A nanobody against the quinol monooxygenase YgiN

The site on YgiN, a quinol monooxygenase from Burkholderiales, mixes oily and polar chemistry across helices, loops and strands. A binder has to cover exposed hydrocarbon while accommodating the charges and hydrogen-bonding groups beside it. All structures and outcomes here are computed rather than measured, with changes in binding reflecting how a model rates each predicted interface.

Target: MGKTTMVRYKTHPGHAARNAELIAQVFAALARDRPAGIRYLVLRAEDGLSFTHVATLEDGLPVHPLTSLPEFQAFVADIRTRCEVPPEQTGAEVLGRYPA

Starting nanobody: QVQLQESGGGLVAAGGSLRLSCAASGNTDRLLLTGWYRQAPGKERELVASILVFGFTAYADSVKGRFTISRDNAKNTVYLAMASLKPEDTAVYYCAAATKLRNPNVRLKPEDYDYWGQGTQVTVSS

Predicted complex (target, then binder):
Amino acid sequence: MGKTTMVRYKTHPGHAARNAELIAQVFAALARDRPAGIRYLVLRAEDGLSFTHVATLEDGLPVHPLTSLPEFQAFVADIRTRCEVPPEQTGAEVLGRYPA
Amino acid sequence: QVQLQESGGGLVAAGGSLRLSCAASGNTDRLLLTGWYRQAPGKERELVASILVFGFTAYADSVKGRFTISRDNAKNTVYLAMASLKPEDTAVYYCAAATKLRNPNVRLKPEDYDYWGQGTQVTVSS
């Protein structure tokens, strides 16, 4: 069974566009490399500043499918300095997904 | 500029539980990865678990299902909850932190970490 993590944060107003651009680069890299064992969703709230990441990783992966990407490393490198409300991570249980 | 302080070690009977804490202080803003390592007498230091600032985790095969790594951002503290402890878990446990992901593997090698704590002893009696 995979493990699901939920991360929430809010960027400073002047950093939201850059944050979204960095996220787009991560998803382009995922589409390029198509790593197995991850489901990943990123949402930008209606306020334009609040972001939610939901990731489910399979157990036993020898290489983390996100941290192995230079694009993800670039995204996280200064994430705390982009944030008015810093990233807060919580574990989560998936109660349902449709489609599966 | 970052100090790591481990706590929570001790003596516990086999089958028991412990929770280790790694409190980080100083310039913690750029920490990306925190890991727990252990070293038993006569053995090399080995990864136990790691957690990325963004919540992704990795575990050694020998501890999966028994140990859980977690983070409390308000306290700048990373925890290792250890359950179903076995005598082979006896070791000095070290906290380590990195500001960069120097290779694509979440399981960074000891030389990839920028900061280390002094260690806390965990002893599991049979």

Numbering is sequential along each chain, with no antibody scheme applied. The starting nanobody is the first working design, and its CDR2 loop supplies much of the contact.

The first design combines V53W and F54Y in CDR2, and it ranks worse. Binder Val53 lies against target Arg80, and Phe54 against a largely nonpolar cluster of Val7, Tyr9, His53, Phe72, Phe75 and Ile79. The variant has no reliable placement on the target. Added bulk or a buried hydroxyl could be responsible, but the replacements cannot be separated. Both are dropped.

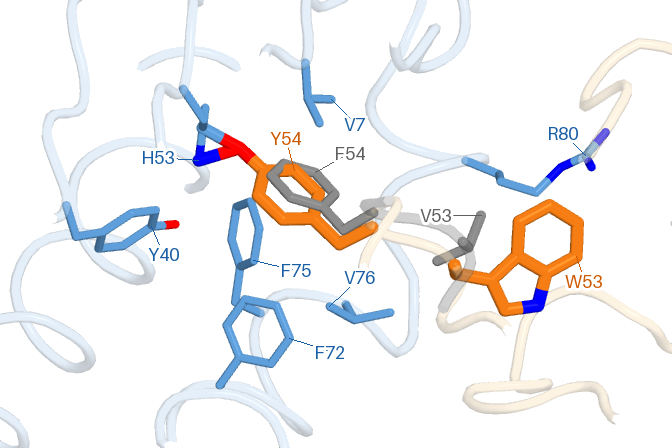
V53W and F54Y near target Phe72, Phe75 and Arg80, with old side chains gray, new ones orange and target residues blue. These views use one predicted model apiece and draw its polar contacts as dashes; a bond that most other predictions lack is treated as absent in the text.

With L32Y in CDR1, the modelled interface deteriorates. Binder Leu32 rests on the target's helical Val76, whereas the tyrosine variant yields no trustworthy complex. A long, rigid phenol may not fit where leucine does, and leucine stays.

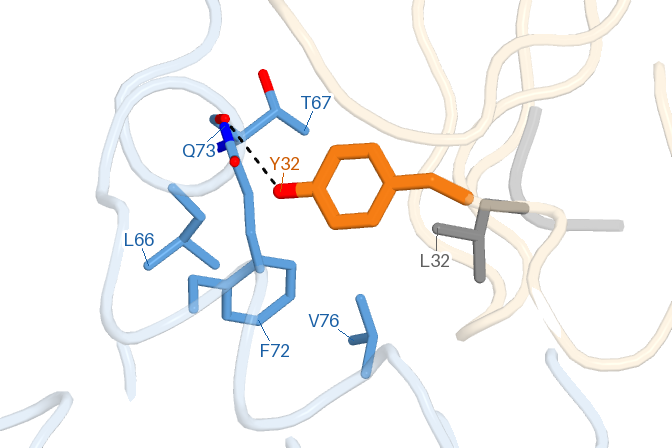
L32Y with target Phe72, Gln73 and Val76.

F56I in CDR2 ranks better. The phenylalanine reaches target Ala55, Leu57, His64, Leu66 and Phe72; isoleucine keeps His64 and Phe72 and adds Thr67. Elsewhere, binder Phe54 trades target Phe72 for Pro87, and binder Asn76 takes over from Thr28 in hydrogen bonding to target Arg80. The smaller hydrophobe may let the nanobody settle more comfortably. F56I enters the working design.

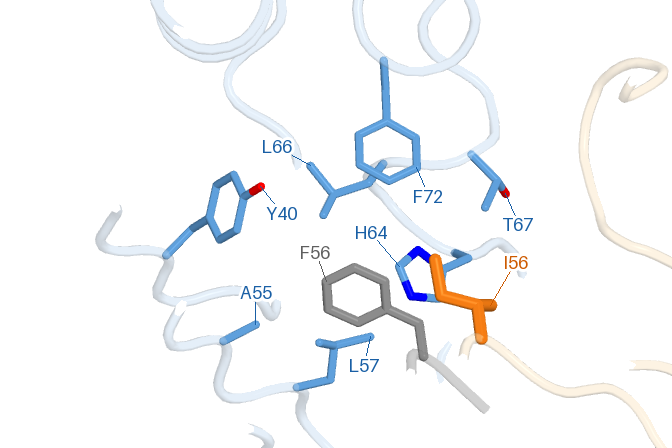
F56I with target Leu57, His64, Thr67 and Phe72.

I56S, at the same position, ranks far worse. Isoleucine's packing against target His64, Thr67 and Phe72 gives way to a complex that cannot be modelled with confidence. Serine is probably too small and polar to cover this patch, so Ile56 remains.

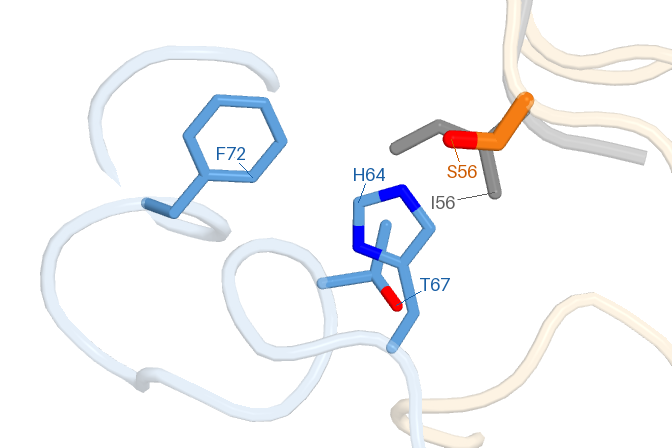
I56S with target His64, Thr67 and Phe72.

L101F in CDR3 leaves the ranking about the same. The ring keeps leucine's contact with target Thr67 and extends to Gln73, while binder Pro104 picks up target Val63. Extra contact on this fairly polar surface seems to add little, and the replacement is not kept.

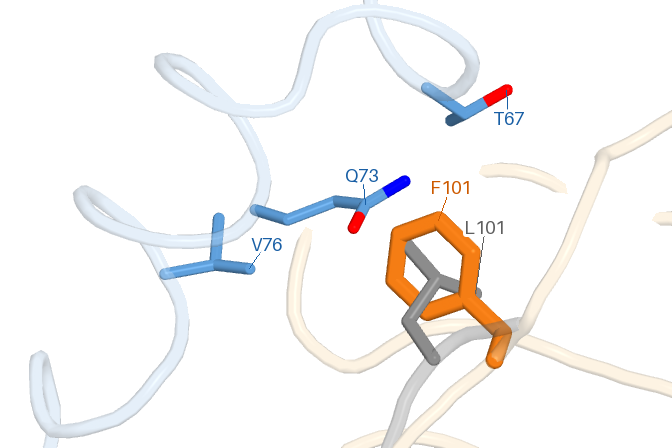
L101F with target Thr67, Gln73 and Val76.

The modelled interface improves with D29L in CDR1 and F54V in CDR2. Binder Asp29 only grazes target Arg80 and Thr81, while leucine packs against both, plausibly using the hydrocarbon portions of their side chains. Val54 gives up the ring's contacts with target Val7, Tyr9, His53 and Phe75, keeps Ile79 and Pro87, and adds Val76. Neither replacement can be credited alone, and both are carried forward.

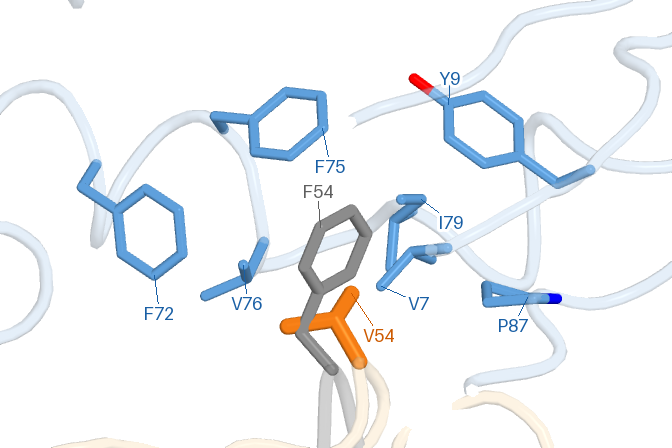
F54V with target Val7, Phe75, Val76, Ile79 and Pro87.

L29N ranks worse. Like the original aspartate, asparagine hardly reaches target Arg80 and Thr81, and a restored backbone hydrogen bond from binder Thr28 to Arg80 does not compensate. This suggests that nonpolar packing matters at position 29, which keeps its leucine.

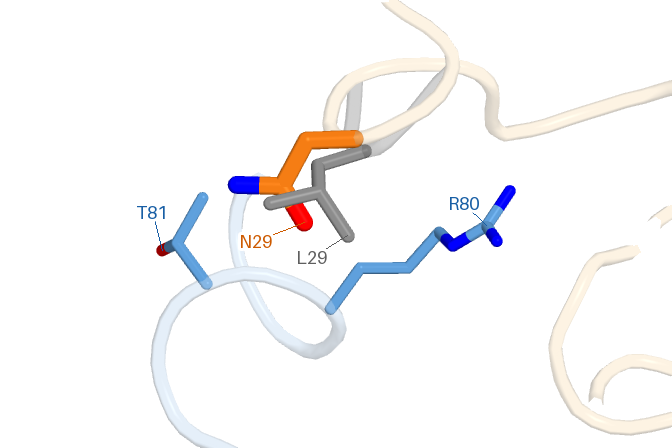
L29N with target Arg80 and Thr81.

With V106L in CDR3, the design ranks better. Valine packs against target Thr67, yet the longer leucine only brushes it, and binder Leu32 shifts from target Ala77 to Val76. These contacts do not readily explain the gain. Leu106 joins the working design.

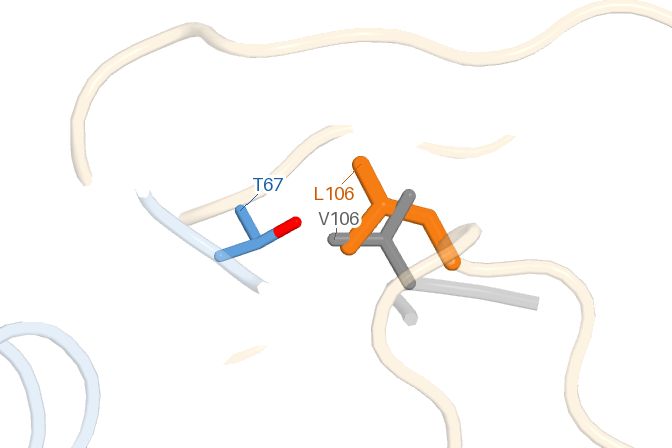
V106L with target Thr67.

Pairing L29I in CDR1 with L52I in CDR2 makes the modelled interface deteriorate. Binder residue 29 still packs on target Arg80 and Thr81, and residue 52 still skims Thr67 and Phe72, but binder Leu32 slips back from Val76 to Ala77. Branching closer to the backbone may disturb either loop. Both leucines stay.

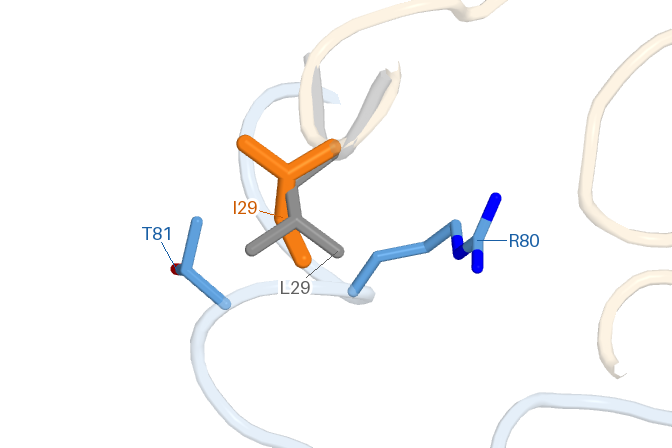
L29I with target Arg80 and Thr81.

L52H ranks far worse. Histidine leaves leucine's light contacts with target Thr67 and Phe72 for Val76. Binder Val54 loses target Val76 and Ile79, and Ile56 loses Thr67, although new hydrogen bonds form to target Glu88 and Gln89. The polar ring appears to displace the nonpolar packing of CDR2, and it is discarded.

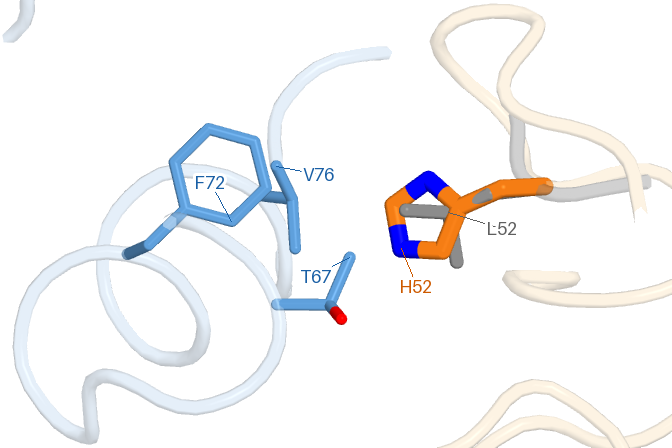
L52H with target Thr67, Phe72 and Val76.

R102K in CDR3 leaves the modelled interface essentially unchanged. Neither side chain makes a lasting contact with the target, and the positive charge is conserved. Arg102 is retained.

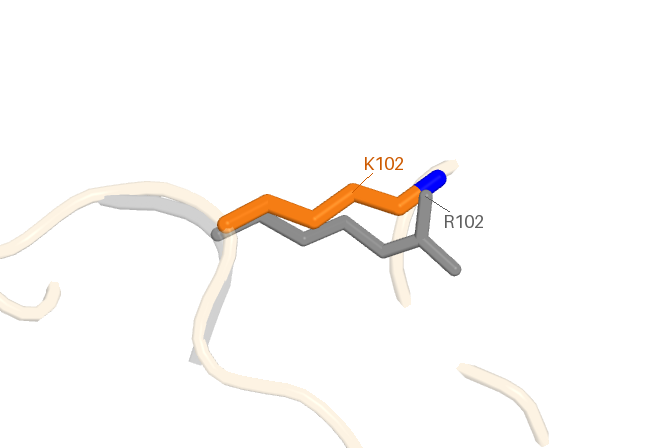
R102K, with no target residue close enough to show.

Under G55T in CDR2, the modelled interface deteriorates sharply. Binder Gly55 hydrogen bonds through its backbone to Gln89 on a target strand. Threonine also bonds to Gln89 and packs against it, so lost contact is not the explanation. The loop may need a backbone shape that glycine adopts easily and threonine resists. Glycine stays.

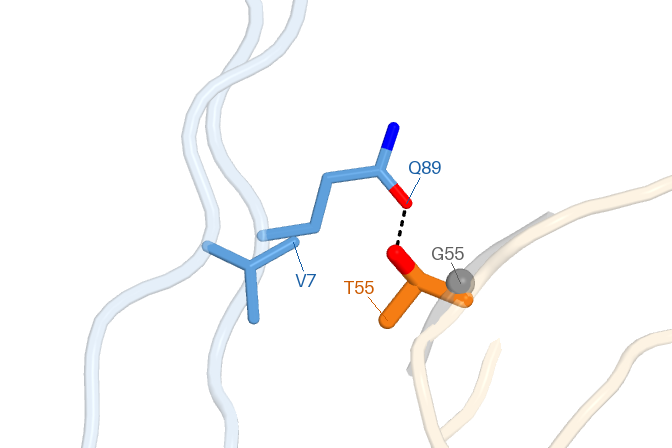
G55T with target Val7 and Gln89.

N103S in CDR3 ranks about level with the working design. Neither small polar residue engages the target steadily, and a new contact between binder Leu101 and target Gln73 brings no evident benefit. The replacement is set aside.

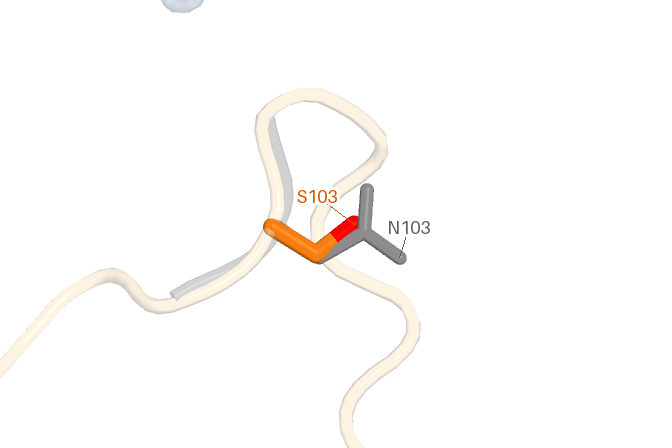
N103S, with no target residue close enough to show.

The ranking holds steady with K109L, also in CDR3. Neither lysine nor leucine has a consistent partner on the target, so exchanging charge for hydrocarbon probably matters little here. Lys109 remains.

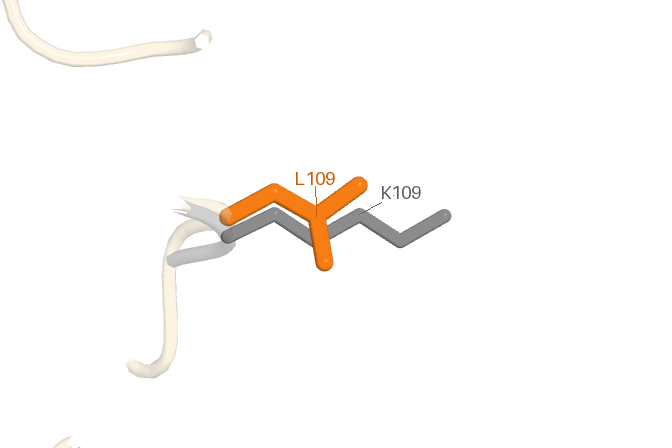
K109L, with no target residue close enough to show.

Together, I56T in CDR2 and P104Q in CDR3 rank far worse. Thr56 keeps target His64 but loses Thr67 and Phe72. Binder Pro104 packs against target Val63, Thr67 and Ser68, with a backbone hydrogen bond to Thr67; glutamine retains only Ser68. Both polar replacements shed packing, and their shares of the loss are unknown. Neither is kept.

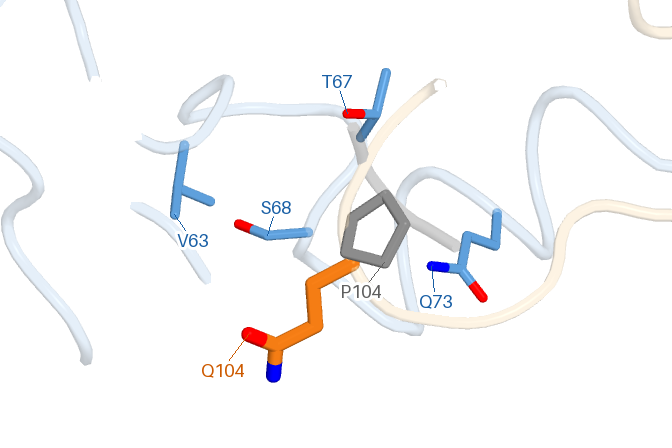
P104Q with target Val63, Thr67 and Ser68.

V53W alone in CDR2 ranks far worse. Tryptophan keeps valine's contacts with target Ile79 and Arg80 and adds Pro86 and Pro87, but framework Asn73 of the binder loses its backbone hydrogen bond to Arg80. The large ring may crowd the spot where the framework meets the target. Val53 stays.

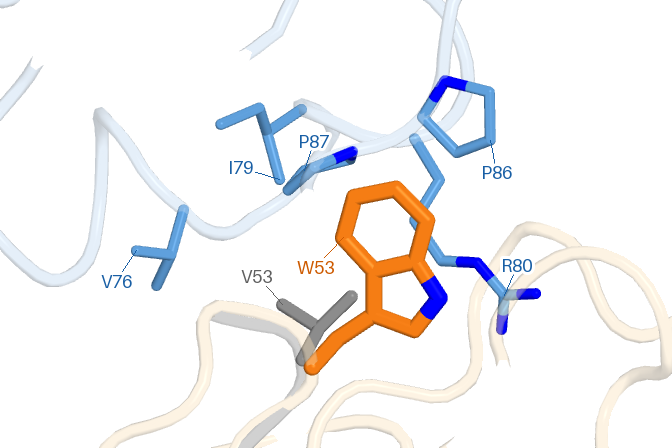
V53W with target Ile79, Arg80, Pro86 and Pro87.

The best design overall carries D29L, F54V, F56I and V106L. It ranks far better than the start, and its interface is predicted with confidence.

Final nanobody: QVQLQESGGGLVAAGGSLRLSCAASGNTLRLLLTGWYRQAPGKERELVASILVVGITAYADSVKGRFTISRDNAKNTVYLAMASLKPEDTAVYYCAAATKLRNPNLRLKPEDYDYWGQGTQVTVSS

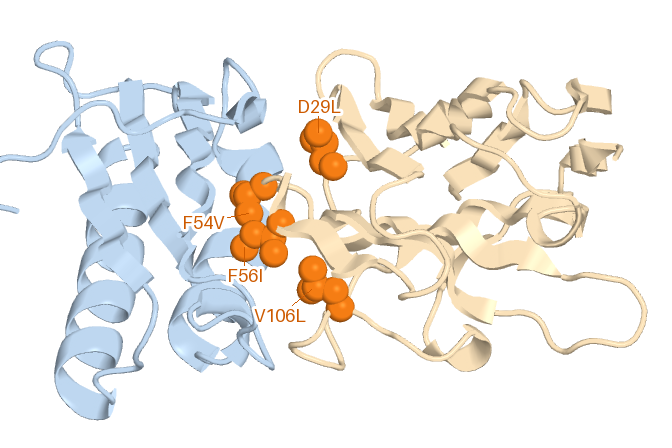
The final complex, with the target pale blue, the binder pale orange and side chains that differ from the start as orange spheres.

For this target, the predictions favor compact aliphatic side chains in CDR2: Val53 against target Ile79 and Arg80, Val54 against Val76 and Ile79, and Ile56 against His64, Thr67 and Phe72. Val54 and Pro104 are less certain preferences, since their positions change only in paired replacements. Gly55 supplies a backbone hydrogen bond to target Gln89. In CDR1, leucine suits position 29 against target Arg80 and Thr81, and position 32 against Val76. Binder Pro104 covers the target's Val63, Thr67 and Ser68, while framework Asn73 and Asn76 hydrogen bond to Arg80. Leucine is also favored at binder positions 52 and 106, despite little direct contact.

The predictions disfavor large aromatics at binder positions 32 and 53, small polar residues at 29 and 56, histidine at 52 and threonine at 55. The replacements tried at 101, 102, 103 and 109 make little difference. Fit appears to count for more than added contact, since several side chains that touch more of the target rank no better, or worse.